# Designing a minibinder against the phosphatase SixA

The target was SixA, a phosphohistidine phosphatase from Pseudomonadota. The site lay in the C-terminal part of the chain shown here, where hydrophobic side chains on strands and short helical stretches were bordered by loops carrying polar and charged groups.

Target sequence: MPDTQLVKNVILWRHADAELCAPGQTDMARPLTAKGLKQSRAMAQWLQQYLPKNTVVLVSPALRALQTAEALNGKVIIEDVFQPDTRLTEVLAYLHQHTAENVLIVGHQPWLGELVAALLCLGDTPAVSVKKGAVWWLRLRQQGGSTYQLFSVQTPQLLD

Starting binder: QFDPEAYAKILMEEFDDLLDDDKDEEAFRKLLQVAIDAYEETGDEEEFIRIALQILAAYSNDPDAFRRLLQ

This is the structural model for those sequences.
Amino acid sequence: MPDTQLVKNVILWRHADAELCAPGQTDMARPLTAKGLKQSRAMAQWLQQYLPKNTVVLVSPALRALQTAEALNGKVIIEDVFQPDTRLTEVLAYLHQHTAENVLIVGHQPWLGELVAALLCLGDTPAVSVKKGAVWWLRLRQQGGSTYQLFSVQTPQLLD
Amino acid sequence: QFDPEAYAKILMEEFDDLLDDDKDEEAFRKLLQVAIDAYEETGDEEEFIRIALQILAAYSNDPDAFRRLLQ
């Protein structure tokens, strides 16, 4: 194994607006609100215009993340490592071993914001504030070889 | 002659009331520095301005105020 290939495009999508936990309901079972469904559809339309053809879509097992990703109308891979309570180190380890050129990850705060900060090398910085439904698109820099830059940020709010 | 550091400073000054707290301000400043570093590699003014405004929009909680500033 002579080298480790870094993912070129790491596209991070926080699940859209979700219902509060009902009595007796687990956090994993919280569904999207009507607002969240509209947010997901708007963001999916934008993503579909710009996603690279070979993007692998990786989704948290939480219902709200699955419902968000459903708006893409494509194949998804559910990965337990992206569950709400995961740790940044586990997500980073997963990404360092992943072989796809481009990934879209549907996940959760705070670890999504921590991942943005880590990949952009922000140092001892608070986790980046990733709003519900927002996409933070990171792209591997051509110079430097192993660091990312911010390619795009989109929110449901900007799309109307 | 485009000066991305000057542009970032104007954004920080004009949009101070759109940022909710000191931690958001620190993250916003560092994200703008990432955009400045990228500009230093590419020279792409349009890309830098787009990214800077997208970062600001991501941190704003008032979409009407943000739209007014875009003019």

The binder was a 71-residue helical miniprotein that met the site mainly through helices 2, 3 and 4. All structures and binding outcomes here came from computation, and none was measured in an experiment.

Each variant was built on, and compared with, the best design so far, called the current lead. Every mutation was in the binder, and residues numbered 120 or higher belong to the target.

## Helices 3 and 4 along the target's C-terminal stretch

The first variant was Leu70→Met, near the end of helix 4, where the leucine made no lasting contact with the target. With this mutation, predicted binding held steady. Methionine did not engage the target either, so exchanging one hydrophobic side chain for another probably changed little. The starting design remained the current lead.

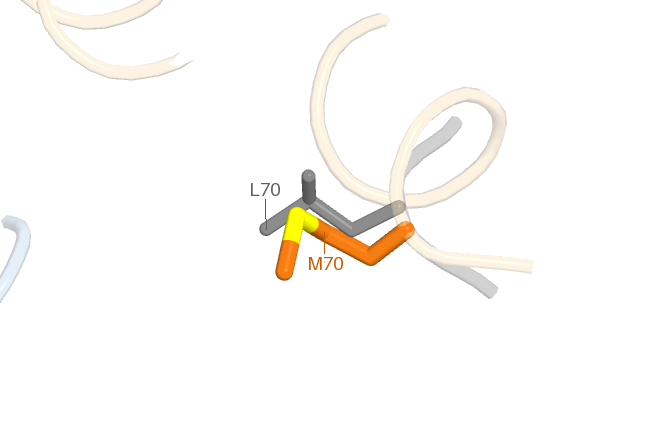
Leu70→Met, with the old side chain in gray and the new one in orange; target residues, blue in these close-ups, were too distant to be drawn here. Here and below, any dashes link polar atoms that lie close in one sampled model; the discussion ignores those that don't recur across predictions.

Ile51→Phe changed a helix 3 residue that rested against the target's strand residues Leu150 and Phe151. Where this mutation was made, computed affinity fell sharply. The variant could not be placed on the target with confidence, so its contacts were unknown. One plausible reading is that the space suited a branched aliphatic group and could not take a larger, rigid ring.

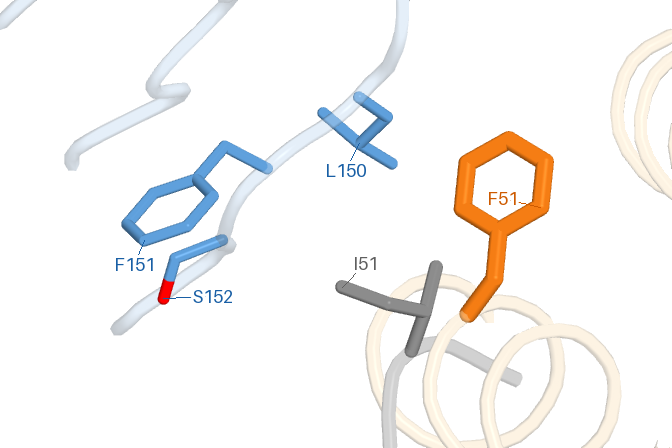
Ile51→Phe beside the target's Leu150, Phe151 and Ser152.

Phe66→Tyr added a hydroxyl to a helix 4 ring that lay against the target's Leu158. The predicted effect on binding was neutral. Tyrosine kept that contact, although a backbone hydrogen bond from the binder's Ser60 to the target's Lys131 disappeared. The ring, common to both residues, was probably what mattered. Phenylalanine stayed.

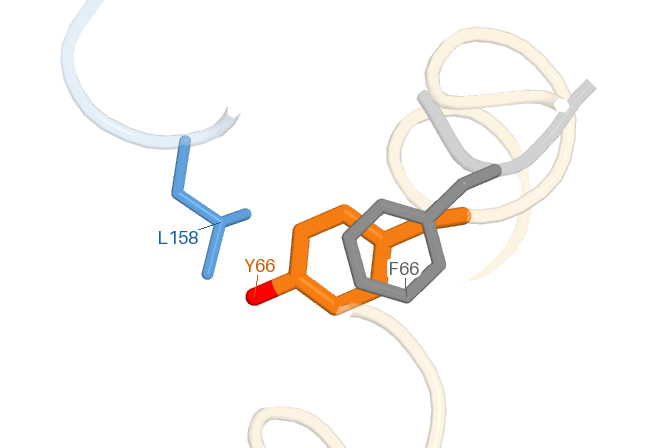
Phe66→Tyr next to the target's Leu158.

Gln54→Ser shortened a helix 3 side chain that hydrogen-bonded to the target's Ser152 and to the backbone of Val153, while also packing against Val153. With serine engineered in, the target was predicted to find the binder a looser partner. The Val153 interactions survived, but the Ser152 bond did not. Farther along, the binder's Ala58 lost its backbone hydrogen bond to Lys131, and Tyr59 lost its hold on Ser129. Glutamine's reach may have let it bridge the strand residues and keep the end of the helix seated.

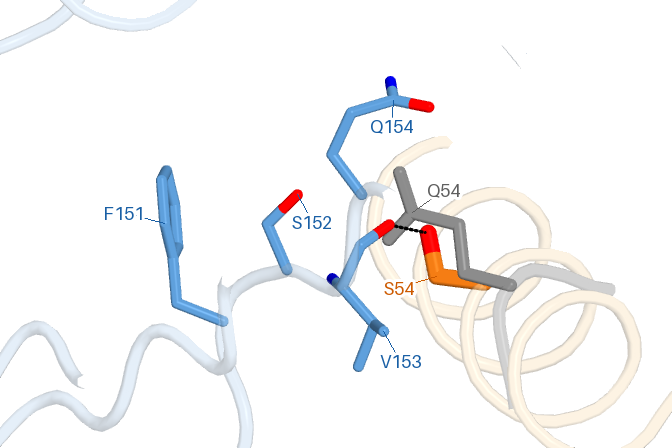
Gln54→Ser with the target's Phe151, Ser152, Val153 and Gln154.

## Helix 2 and the target's loops

Lys30→His replaced a helix 2 lysine that packed on the target's Leu122 and hydrogen-bonded to both the Leu122 backbone and Thr125. Modelled binding after this mutation was worse than that of the current lead. Histidine merely leaned on Thr125, without those hydrogen bonds. Being shorter and mostly uncharged, it probably could not deliver a donor to the same part of the loop.

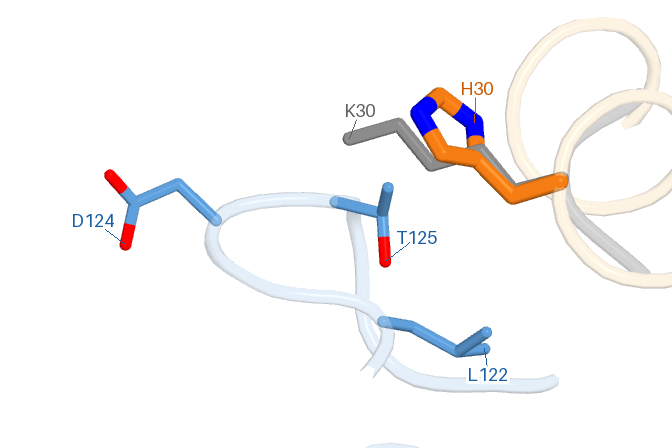
Lys30→His near the target's Leu122, Asp124 and Thr125.

Lys30→Arg tested the same lysine, with its links to Leu122 and Thr125, against another basic residue. The change left the modelled binder no more or less sticky toward the target. Arginine retained the hydrogen bond to the Leu122 backbone and packed against Thr125. This suggested that a long, positively charged donor able to reach that backbone was enough. The current lead kept its lysine.

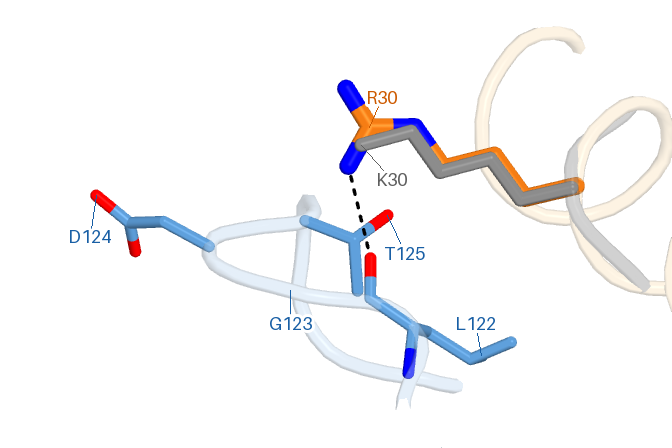
Lys30→Arg alongside the target's loop from Leu122 to Thr125.

Glu41→Trp, farther along helix 2, replaced a glutamate that formed a salt bridge with the target's Arg141. With tryptophan there, predicted binding weakened. The indole settled against Arg141, and although aromatic rings often pair well with arginine, this contact apparently did not make up for the lost charge pair.

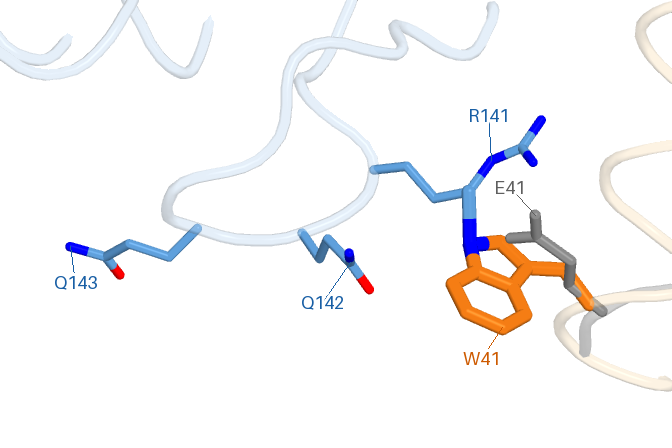
Glu41→Trp facing the target's Arg141, Gln142 and Gln143.

Asp24→Gln altered a residue near the start of helix 2 that only grazed the target's Ser129. Where glutamine was introduced, computed affinity dropped steeply. It too just brushed Ser129, so the contacts did not explain the size of the loss. Aspartate's charge or short length may have mattered, either for the shape of the helix end or for its approach to the target.

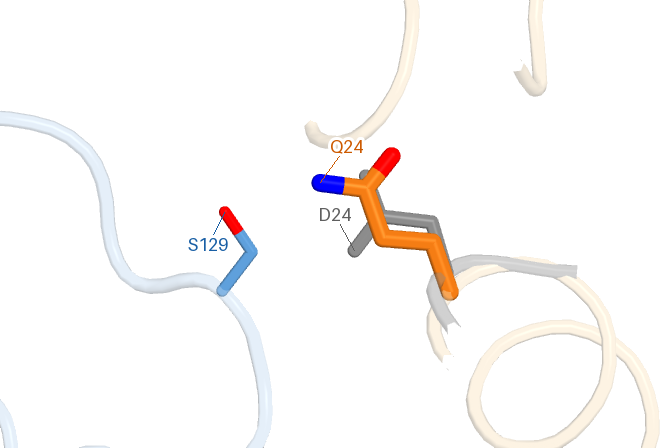
Asp24→Gln close to the target's Ser129.

Glu26→Tyr put an aromatic ring at a helix 2 position that had no persistent contact with the target. The predicted effect was unfavorable for binding. Tyrosine packed against the target's Thr125, but the binder's Lys30 lost its hydrogen bonds to Thr125 and the Leu122 backbone. The ring seemed to have gained its contact by displacing a more useful neighbor.

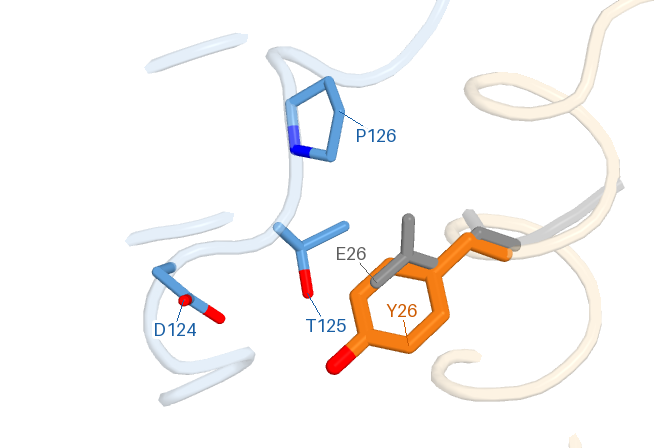
Glu26→Tyr by the target's Asp124, Thr125 and Pro126.

Glu25→Lys reversed the charge at the adjacent position, which also lacked any regular contact with the target. With this mutation built in, the target was predicted to find the binder a much tighter partner. The lysine made no steady contact either, so direct interactions could not account for the gain. It lay in a very acidic stretch of the binder, and may have eased repulsion within that stretch or with the target's Asp124. This variant became the current lead.

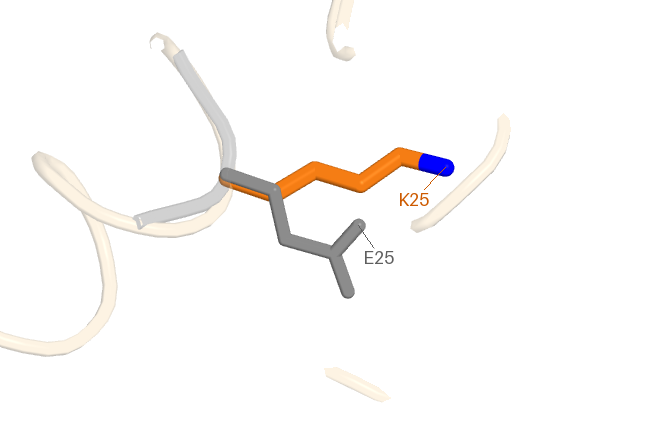
Glu25→Lys, with no target residue near enough to be drawn.

## Around the target's Gln157 and Leu158

Pro63→Val, made on the design now carrying Lys25, changed a residue at the start of helix 4 that packed against the target's Gln157. Predicted binding after this mutation was better than that of the current lead. Valine kept the Gln157 contact, and over in helix 2 the binder's Leu31 gained one with the target's Val128. Removing proline's backbone constraint may have let the helices settle a little differently. Val63 was carried forward with Lys25 as the current lead.

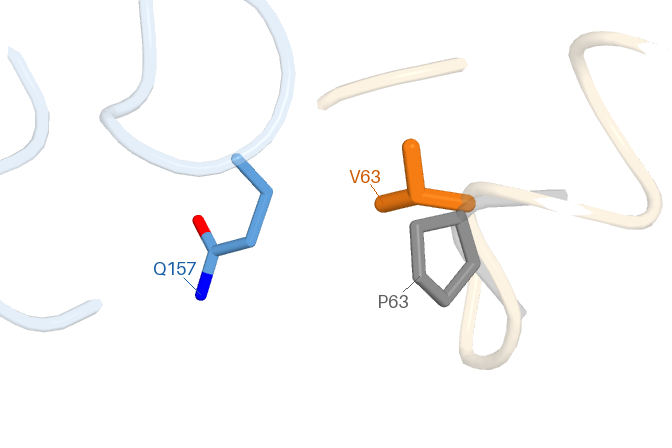
Pro63→Val against the target's Gln157.

Ala57→Leu enlarged a small helix 3 residue that sat against the target's Leu158. The mutation made the modelled binder less sticky toward the target. Leucine still touched Leu158, but the binder's Phe66 no longer did, and Gln54 lost its hydrogen bond to Ser152. The extra bulk probably crowded a spot where alanine had left room for those neighbors to reach the target.

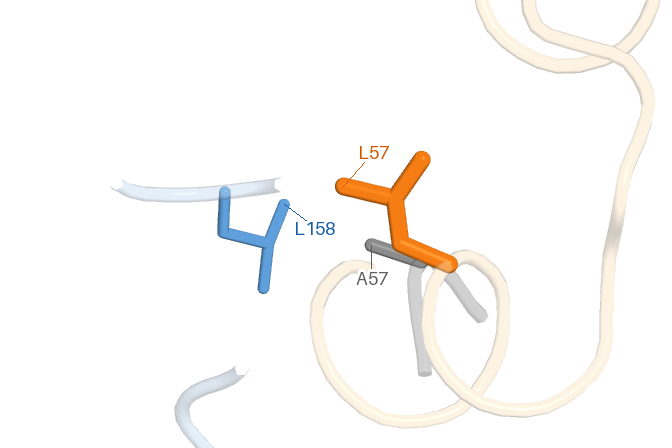
Ala57→Leu beside the target's Leu158.

Arg67→Lys changed a helix 4 arginine that, in the current lead, hydrogen-bonded to the backbone of the target's Gln157 and Leu158. With lysine in its place, predicted binding stayed about level. It kept the Gln157 bond and packed against Leu158, while the binder's distant Lys30 stopped packing on Thr125. Either long basic residue seemed able to serve the exposed backbone here, and arginine was retained.

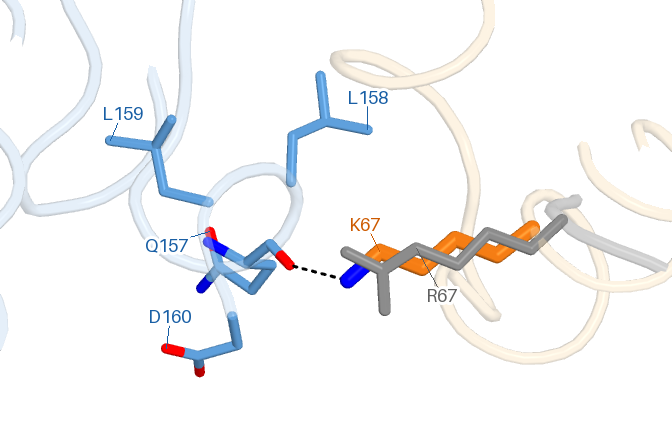
Arg67→Lys with the target's Gln157, Leu158, Leu159 and Asp160.

## Helix 2 and the tip of helix 4

Asp24→Asn was made on a current lead in which the aspartate now hydrogen-bonded to the target's Ser129. Where this mutation was made, computed affinity slipped. Asparagine made only glancing contact with Ser129, and the binder's Phe66 came away from Leu158. Asparagine is close to aspartate in size, so this result and the earlier glutamine one together pointed to the carboxylate, a stronger hydrogen-bond acceptor than an amide.

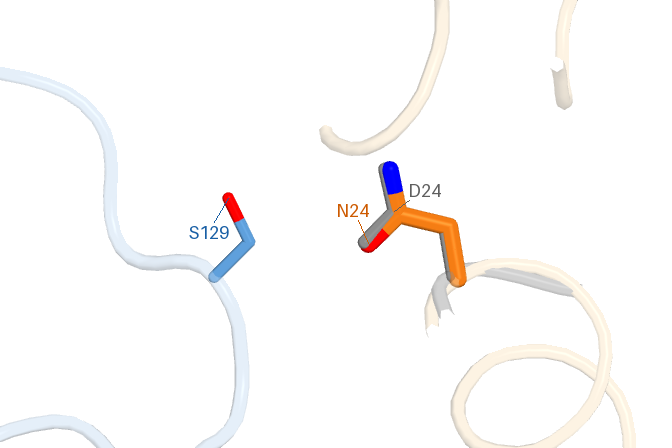
Asp24→Asn near the target's Ser129.

Leu70→Met was tried again, now alongside Lys25 and Val63, with the leucine still making no sustained target contact. The computed effect on binding was neutral. Methionine again stayed out of the interface, which probably explained why the choice mattered so little. Leucine remained.

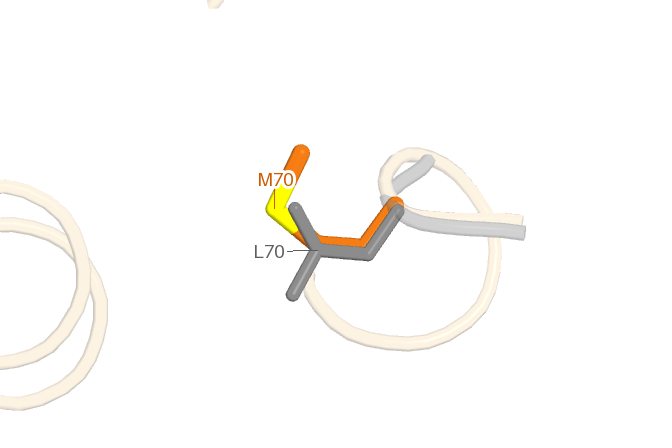
Leu70→Met, with no target residue within drawing range.

Glu41→Lys reversed the charge of the glutamate that paired with the target's Arg141 and, in the current lead, also packed on Gln143. With this change engineered in, the target was expected to find the binder a looser partner. The salt bridge gave way to a positive charge close to Arg141, a likely source of repulsion. As with tryptophan, the simplest inference was that this position needed its acid.

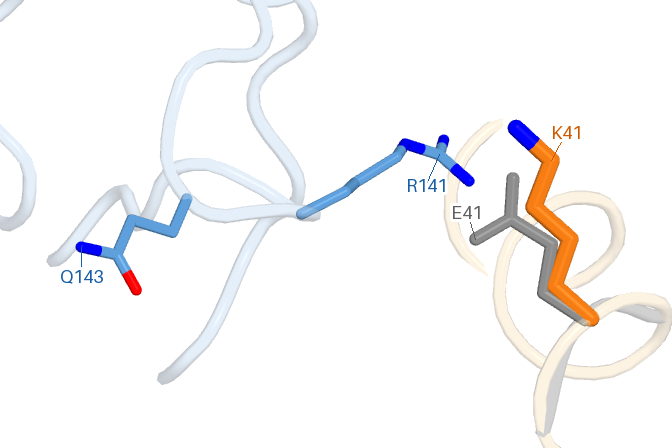
Glu41→Lys opposite the target's Arg141 and Gln143.

Lys30→Ile placed a branched hydrophobic residue at position 30. In the current lead, the lysine packed on the target's Leu122 and Thr125, hydrogen-bonded to the Leu122 backbone and Thr125, and formed a salt bridge with Asp124. Predicted binding after this mutation was far worse than that of the current lead. Isoleucine preserved the packing but none of the polar interactions. The binder's Leu31 also lost Leu122 and Val128, and Val34 lost Leu120. Taken with the histidine and arginine variants, this suggested that a long, charged donor anchored the loop and helped hold the neighboring hydrophobic residues in place.

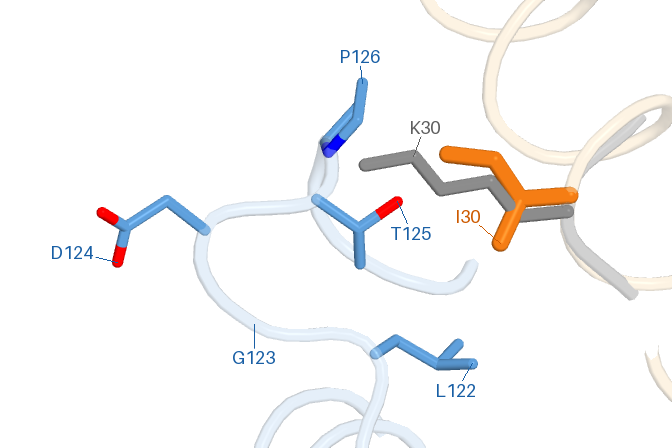
Lys30→Ile along the target's loop from Leu122 to Pro126.

## The whole interface

The best design overall carried Glu25→Lys + Pro63→Val. Its predicted binding was far better than that of the starting design, and its interface was modelled with confidence.

Final binder: QFDPEAYAKILMEEFDDLLDDDKDKEAFRKLLQVAIDAYEETGDEEEFIRIALQILAAYSNDVDAFRRLLQ

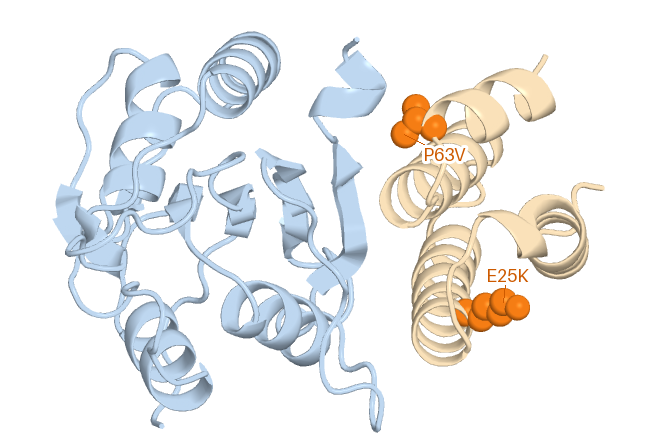
The final complex, with the target in pale blue, the binder in pale orange and the side chains of Glu25→Lys + Pro63→Val as orange spheres.

The predictions favored a closely fitted hydrophobic center. The binder's Ile51 lay on the target's Leu150 and Phe151, while a small Ala57 and an aromatic ring at position 66, phenylalanine or tyrosine, shared Leu158. The binder's Leu31, Val34, Ile55 and Tyr59 covered the target's Leu120, Leu122, Val128, Trp136 and Leu150, although those binder positions were never varied.

Around that center, the predictions favored specific polar partners on the binder: aspartate at 24 for Ser129, lysine or arginine at 30 for the Leu122 loop, glutamate at 41 for Arg141, glutamine at 54 for Ser152 and Val153, and arginine or lysine at 67 for the Gln157 backbone. They also preferred lysine to glutamate at 25 and valine to proline at 63, apparently for indirect reasons, and were indifferent between leucine and methionine at 70.

The changes to avoid, on these predictions, were added bulk at binder positions 26, 51 or 57, a shorter side chain at 30 or 54, and loss of the negative charge at 24 or 41.